User: The target is the bacterial ribonuclease VapC: MSPVLLDTGPLVALVVGTDARHGWAIDQLKSMAPPLITCEAVIAEACFLLKREKLDPTEVIRLARAGLFEVRFDFGREAAVLQELMTRYRDQPMSFADACLVRLAELHPQSSVWTLDRDFKIYRRNRRSSIPLISPFD
The starting minibinder is: MTPREKLFYYLDKSDYSEEDKNELKLFAIFIENAYEREQRGEKLSPEPRELAKFYRENEDGFLEALVKYLKERGRLFFRRRR

Computed backbone of the complex, before any changes:
């Protein structure tokens, strides 16, 4: 099974049973092999969004403990590459979490990014290669 | 069909609420995955290890066992249609 890199959108969709994309996220997860790979920036974004919606952000942690995902990203080791990525894409709406996921795609060349964000069609790994995506858009 | 596949099949025909169906489906995936990782010889963190044990002990009557497990944890509303 190819590694799956977990973005904030699908993570929130899995946690929030009333999310419009929840059923789709469950269906996609059936064909994956947890643990998915992510970074702490994605966790922080998901927790922020849940809290903003007056939901329980600890549900994100509950799913991690149940085996949904693991953090496999070392900010200190990757900081120079992250700075370069964010500089390259300064005119795009690239978040810090997006930059981390692009770097994870470089570190895991067989991976796909699971995302709801069309901007991942713009980002490139290794400067020029498209990033394989798992997404609800064509 | 695996116990998870049977569970999905029966849930799609059931009158469980969509919220309860989604919770049952999600945890059925986690439990099956934990068991498969264990079968491959992976060392599991405590919580996935407990899920793999749950699978081994509840292959027969998987849906009923999972409903009980999640109800005891307050994860199912066990109520009507939406």
């Amino acid at each position: 099974m190819s590694p799956v890199l977990l973005d904030t959108g699908p993570l929130v969709a899995l946690v929030v049973g009333t999310d419009a994309r929840h059923g789709w996220a469950i269906d996609q997860l059936k064909s994956m092999a947890p643990p998915l790979i992510t970074c702490e920036a994605v966790i922080a974004e998901a927790c922020f969004l849940l809290k903003r919606e007056k939901l329980d952000p600890t549900e994100v942690i509950r799913l991690a403990r149940a085996g949904l995902f693991e953090v496999r990203f070392d900010f200190g080791r990757e900081a120079a590459v992250l700075q370069e990525l964010m500089t390259r894409y300064r005119d795009q709406p690239m978040s810090f979490a997006d930059a981390c996921l692009v770097r994870l795609a470089e570190l895991h060349p067989q991976s796909s990014v699971w995302t709801l964000d069309r901007d991942f069609k713009i980002y490139r790994r290794n400067r020029r290669s498209s990033i394989p995506l798992i997404s609800p858009f064509d | 069909m695996t116990p998870r596949e049977k569970l999905f099949y029966y849930l799609d025909k059931s009158d469980y609420s969509e919220e309860d169906k989604n919770e049952l489906k999600l945890f059925a995936i986690f439990i099956e995955n934990a068991y498969e990782r264990e079968q491959r010889g992976e060392k599991l963190s405590p919580e996935p290890r407990e899920l793999a044990k749950f699978y081994r002990e509840n292959e027969d009557g998987f849906l009923e066992a999972l409903v009980k497990y999640l109800k005891e944890r307050g994860r199912l509303f066990f109520r009507r249609r939406r």

Reply: All structures and binding outcomes here are predictions, with no experiment behind them.

User: Binder Arg75, in a loop, forms a salt bridge with target Glu59 and lies against the like-charged Arg62. What does Arg75 to Thr do?

Reply: Predicted affinity decreases. Threonine makes no lasting contact and the binder shifts, suggesting that the bridge outweighs the nearby repulsion.

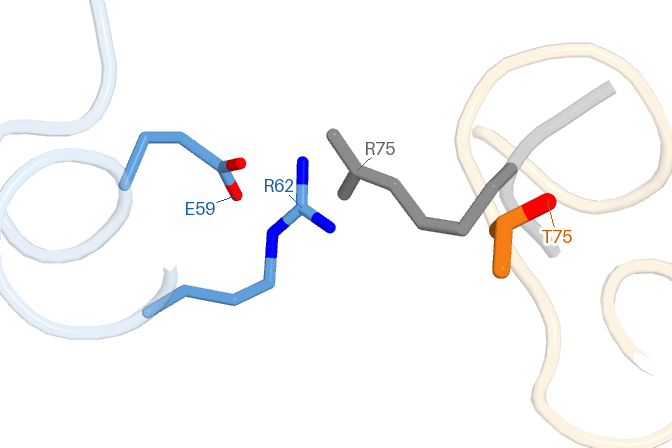
Arg75 to Thr near Glu59 and Arg62, with the old side chain gray, the new one orange and target residues blue. The close-ups each come from a single predicted structure, whose polar contacts are dashed; the discussion ignores those that don't recur across predictions.

User: Asn33 in the binder's second helix rests on target Pro34 and hydrogen-bonds to its backbone. Glu47 in the third helix forms a salt bridge with target Arg65. What about Asn33 to Phe with Glu47 to Tyr?

Reply: The pair is strongly disfavored by the calculation, which finds no reliable pose. Losing either polar interaction could be responsible.

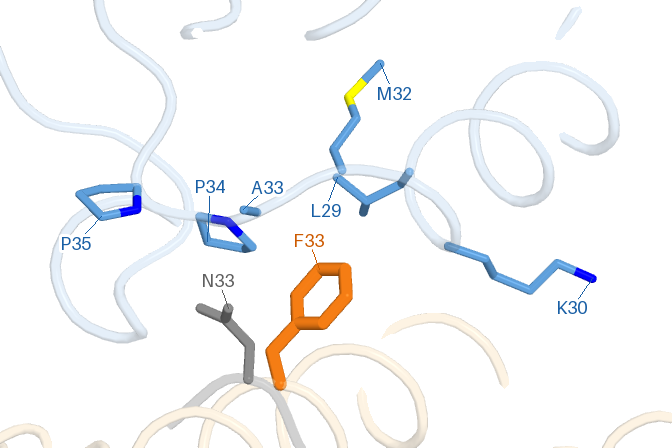
Asn33 to Phe, with target Met32, Pro34 and Pro35.

User: Phe8, in the binder's first helix, leans on target Ile26 and Lys30. And Phe8 to Asp?

Reply: It is predicted to be harmless, though no gain. Aspartate forms a salt bridge with Lys30, perhaps offsetting the lost packing. Phe8 stays.

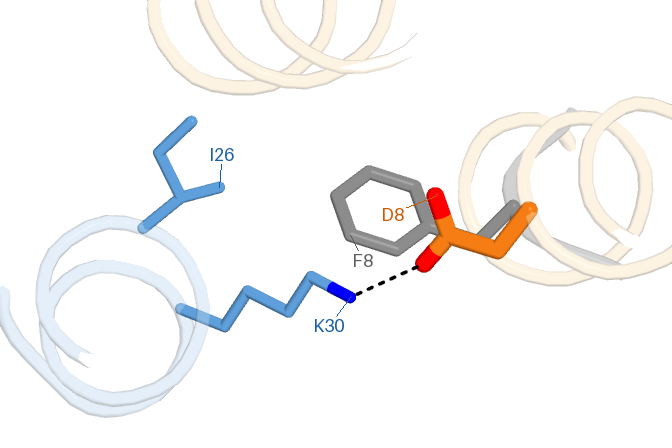
Phe8 to Asp beside target Ile26 and Lys30.

User: Binder Phe30, in the second helix, sits against target Leu63, Ala66 and Leu68. How does Phe30 to His fare?

Reply: It is far inferior by the score, with no dependable placement of the binder. A polar ring probably suits this hydrophobic patch poorly.

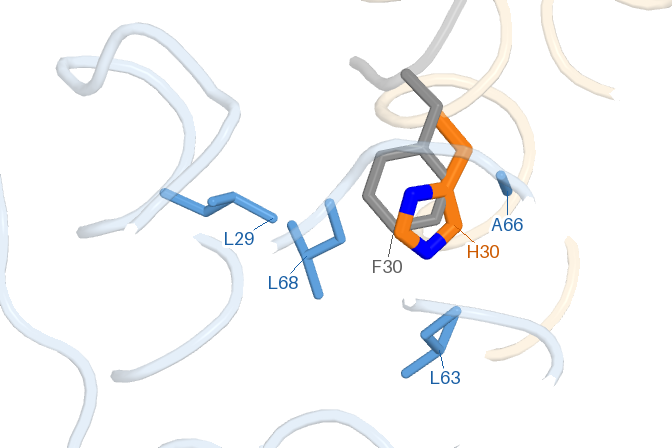
Phe30 to His among target Leu63, Ala66 and Leu68.

User: Further along that helix, binder Arg37 rests on target Pro35. What happens with Arg37 to Lys?

Reply: The swap is expected to reduce affinity. Lysine only grazes Pro34 and Pro35, and binder Leu26 loses its packing. Positive charge alone seems insufficient here.

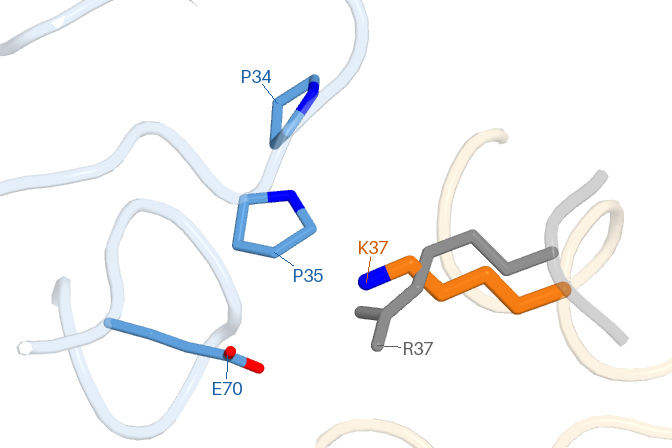
Arg37 to Lys near target Pro34, Pro35 and Glu70.

User: And Arg37 to Ile, against the same proline?

Reply: Predicted affinity decreases sharply, and the pose becomes uncertain. Together with lysine, this suggests that arginine's reach and broad, flat tip matter.

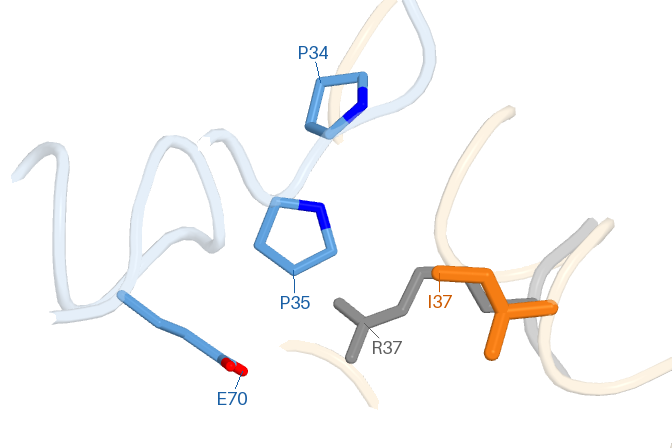
Arg37 to Ile, with target Pro34, Pro35 and Glu70.

User: In the binder's third helix, Glu47 pairs with target Arg65, while Pro48 just brushes Arg65, Ala66 and Gly67. What about Glu47 to Tyr with Pro48 to Phe?

Reply: This variant is predicted to be very harmful. No convincing complex emerges. Adjacent rings may crowd the surface, or the missing salt bridge may matter, but the swaps cannot be separated.

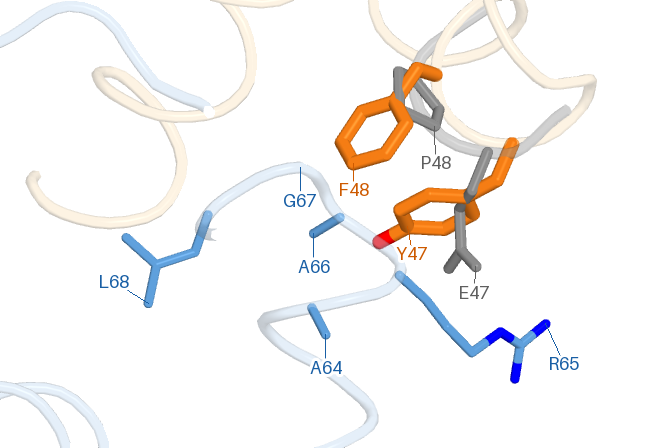
Pro48 to Phe and Glu47 to Tyr, laid onto the earlier pose near target Arg65, Ala66 and Gly67.

User: Back at binder Arg75, beside target Glu59 and Arg62, what does Arg75 to Asp give?

Reply: It is inferior by the score. Aspartate might have paired with Arg62, but finds no steady partner, and the binder moves. As with threonine, losing the Glu59 bridge is a plausible cause.

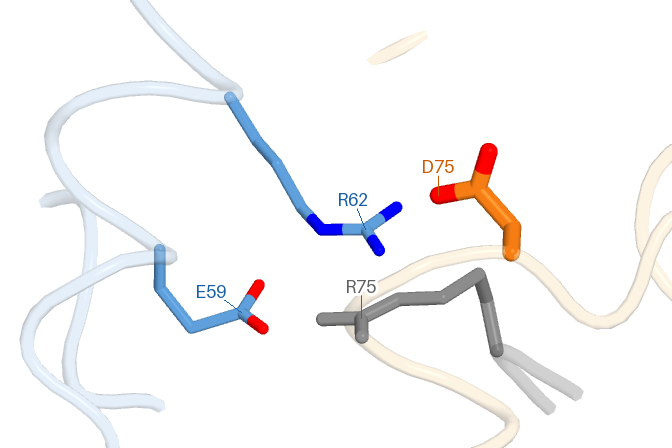
Arg75 to Asp beside target Glu59 and Arg62.

User: Arg4 in the binder's first helix hardly reaches target Lys30, and binder Asn33 bonds to the backbone of target Pro34. How about Arg4 to Phe with Asn33 to Asp?

Reply: The calculation strongly disfavors them and settles on no trustworthy pose. Aspartate cannot donate a hydrogen bond as asparagine does, which may contribute, but the Arg4 swap could also be responsible.

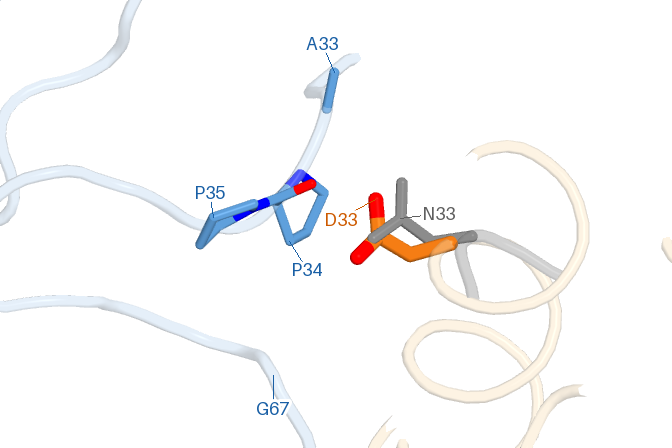
Asn33 to Asp, laid onto the earlier pose near target Pro34 and Pro35.

User: What about Pro48 to Met alone, where the binder's proline skims target Arg65, Ala66 and Gly67?

Reply: Predicted affinity increases, making this the current lead. Methionine packs against Ala66 and Gly67, its flexible chain probably filling space that proline leaves open. The binder shifts, and its Arg37 gains a hydrogen bond to the target's Gly67 backbone and a salt bridge with Glu70. Binder Glu23 and Phe27 lose their contacts with target Arg62.

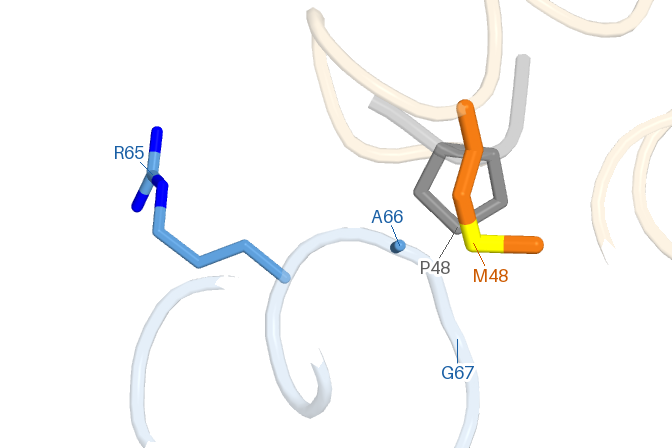
Pro48 to Met against target Arg65, Ala66 and Gly67.

User: In the current lead, Glu47 still pairs with target Arg65, and the binder's loop residue Phe77 touches target Ala66. What do Glu47 to Tyr and Phe77 to Trp do?

Reply: Together they are expected to reduce affinity. Tyrosine lies against Arg65 and Ala66 without the salt bridge, and tryptophan holds no stable contact. Either loss could explain it.

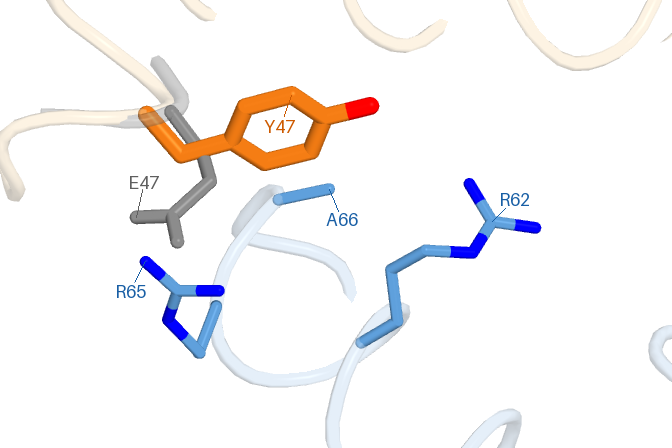
Glu47 to Tyr near target Arg62, Arg65 and Ala66.

User: Binder Phe8 covers target Ile26 and Lys30, and binder Met48 covers target Ala66 and Gly67. What about Phe8 to Glu with Met48 to Asp?

Reply: The variant is far inferior by the score and has no credible pose. Since an acid was tolerated at position 8 earlier, suspicion falls on placing a charge against Ala66 and Gly67, though that swap is not isolated.

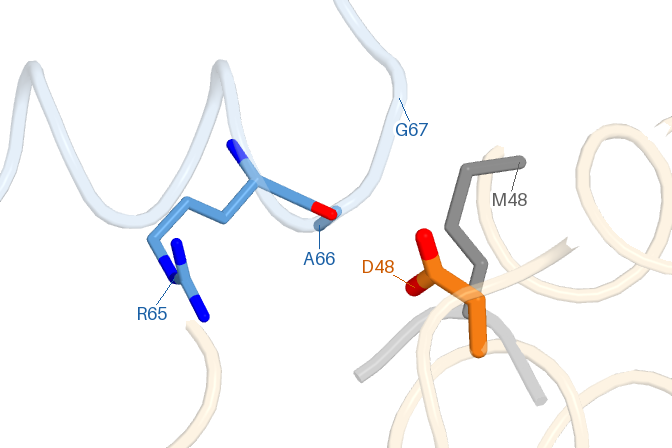
Met48 to Asp, laid onto the earlier pose beside target Arg65, Ala66 and Gly67.

User: Binder Phe30 meets target Leu63, Ala66 and Leu68, while Ser45, in a binder loop, hydrogen-bonds to the backbone of target Arg65. What comes of Phe30 to Leu with Ser45 to Thr?

Reply: The pair is predicted to be helpful, and both enter the current lead. Leucine packs on Leu68, threonine keeps the backbone bond, and binder Phe27 regains target Arg62. Unlike histidine, leucine keeps position 30 nonpolar and may fit more easily than phenylalanine, but neither swap can take the credit alone.

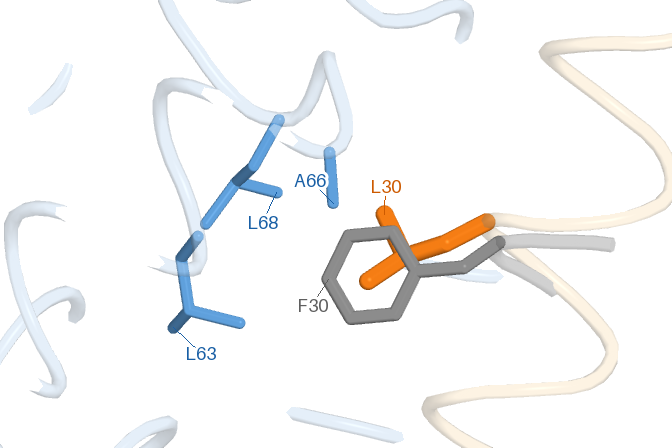
Phe30 to Leu among target Leu63, Ala66 and Leu68.

User: Ile29, in the binder's second helix, touches the target's Leu29 and Lys30. And Ile29 to Thr?

Reply: The calculation favors it, so it becomes the current lead. Threonine keeps only the Leu29 contact, and binder Phe27 leaves Arg62 again. However, binder Arg4 now packs on target Lys30 and hydrogen-bonds to the backbones of Leu29 and Met32. The smaller side chain may make room for that arginine.

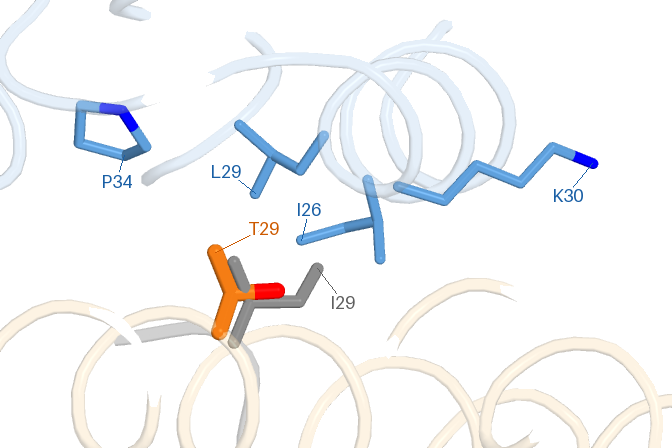
Ile29 to Thr near target Ile26, Leu29, Lys30 and Pro34.

User: With binder Thr29 resting on target Leu29, what does Thr29 to Val change?

Reply: Predicted affinity is essentially unchanged. The similarly shaped valine makes the same contact, suggesting that size matters more than the hydroxyl. Threonine stays.

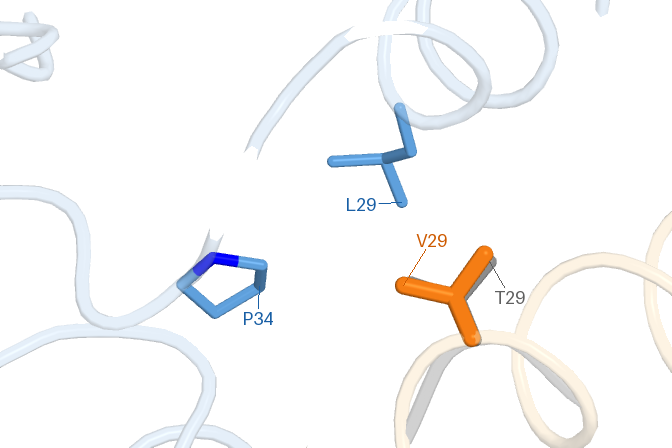
Thr29 to Val beside target Leu29 and Pro34.

User: Leu51, in the binder's third helix, packs against target Ala66. How does Leu51 to Phe do?

Reply: It is about level by the score. The ring makes only glancing contact with Ala66, so extra bulk apparently adds nothing, and leucine is kept.

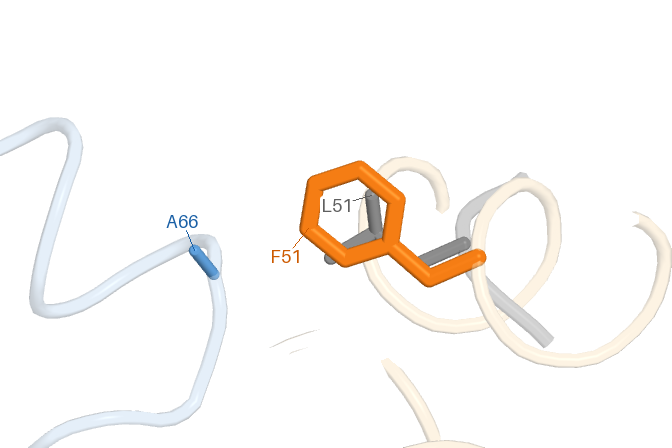
Leu51 to Phe beside target Ala66.

User: Phe27, in the binder's second helix, now has no consistent target contact. What about Phe27 to Tyr?

Reply: The swap is predicted to be harmful. Tyrosine scarcely reaches target Arg62, while binder Arg4 loses its hold on target Leu29, Lys30 and Met32. The local contacts do not explain that distant loss.

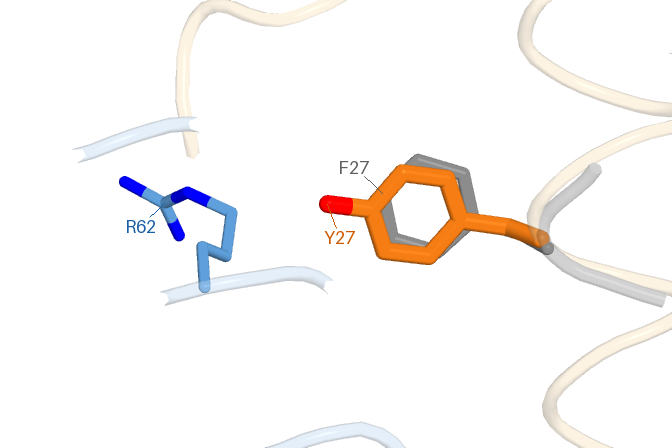
Phe27 to Tyr near target Arg62.

User: Which design comes out best, and what does this target want?

Reply: The best carries Ile29 to Thr, Phe30 to Leu, Ser45 to Thr and Pro48 to Met. It is far superior to the start by the score, with a confidently predicted interface.

Its sequence is: MTPREKLFYYLDKSDYSEEDKNELKLFATLIENAYEREQRGEKLTPEMRELAKFYRENEDGFLEALVKYLKERGRLFFRRRR

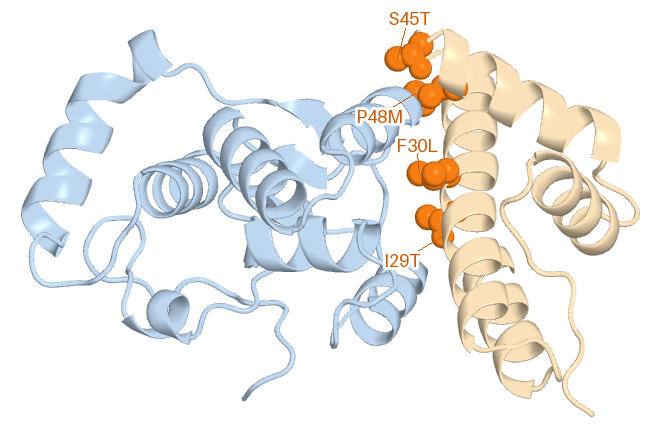
The final complex, with the target pale blue, the binder pale orange and the changed side chains as orange spheres.

The predictions favor nonpolar side chains over the target's Ala66, Gly67 and Leu68, supplied by binder Leu30, Met48 and Leu51. Against target Leu29, they favor a small branched residue at binder position 29, either threonine or valine. Binder Asn22, Lys25 and Leu26 cover target Ile26, while position 8, beside target Lys30, accepts phenylalanine or aspartate.

Around this packing, they favor arginines that reach the target's backbone: binder Arg4 at Leu29 and Met32, and binder Arg37 at Gly67, where it also pairs with Glu70. Binder Thr45 and Glu47 hold target Arg65 by its backbone and its charge, and binder Asn33 rests on target Pro34.

The calculation disfavors histidine at binder position 30, tyrosine at 27, lysine or isoleucine at 37, and threonine or aspartate at 75, although Arg75's salt bridge is absent from the final model. Replacing Asn33 or Glu47, or putting phenylalanine or aspartate at 48, also looks risky, but that evidence comes only from paired swaps.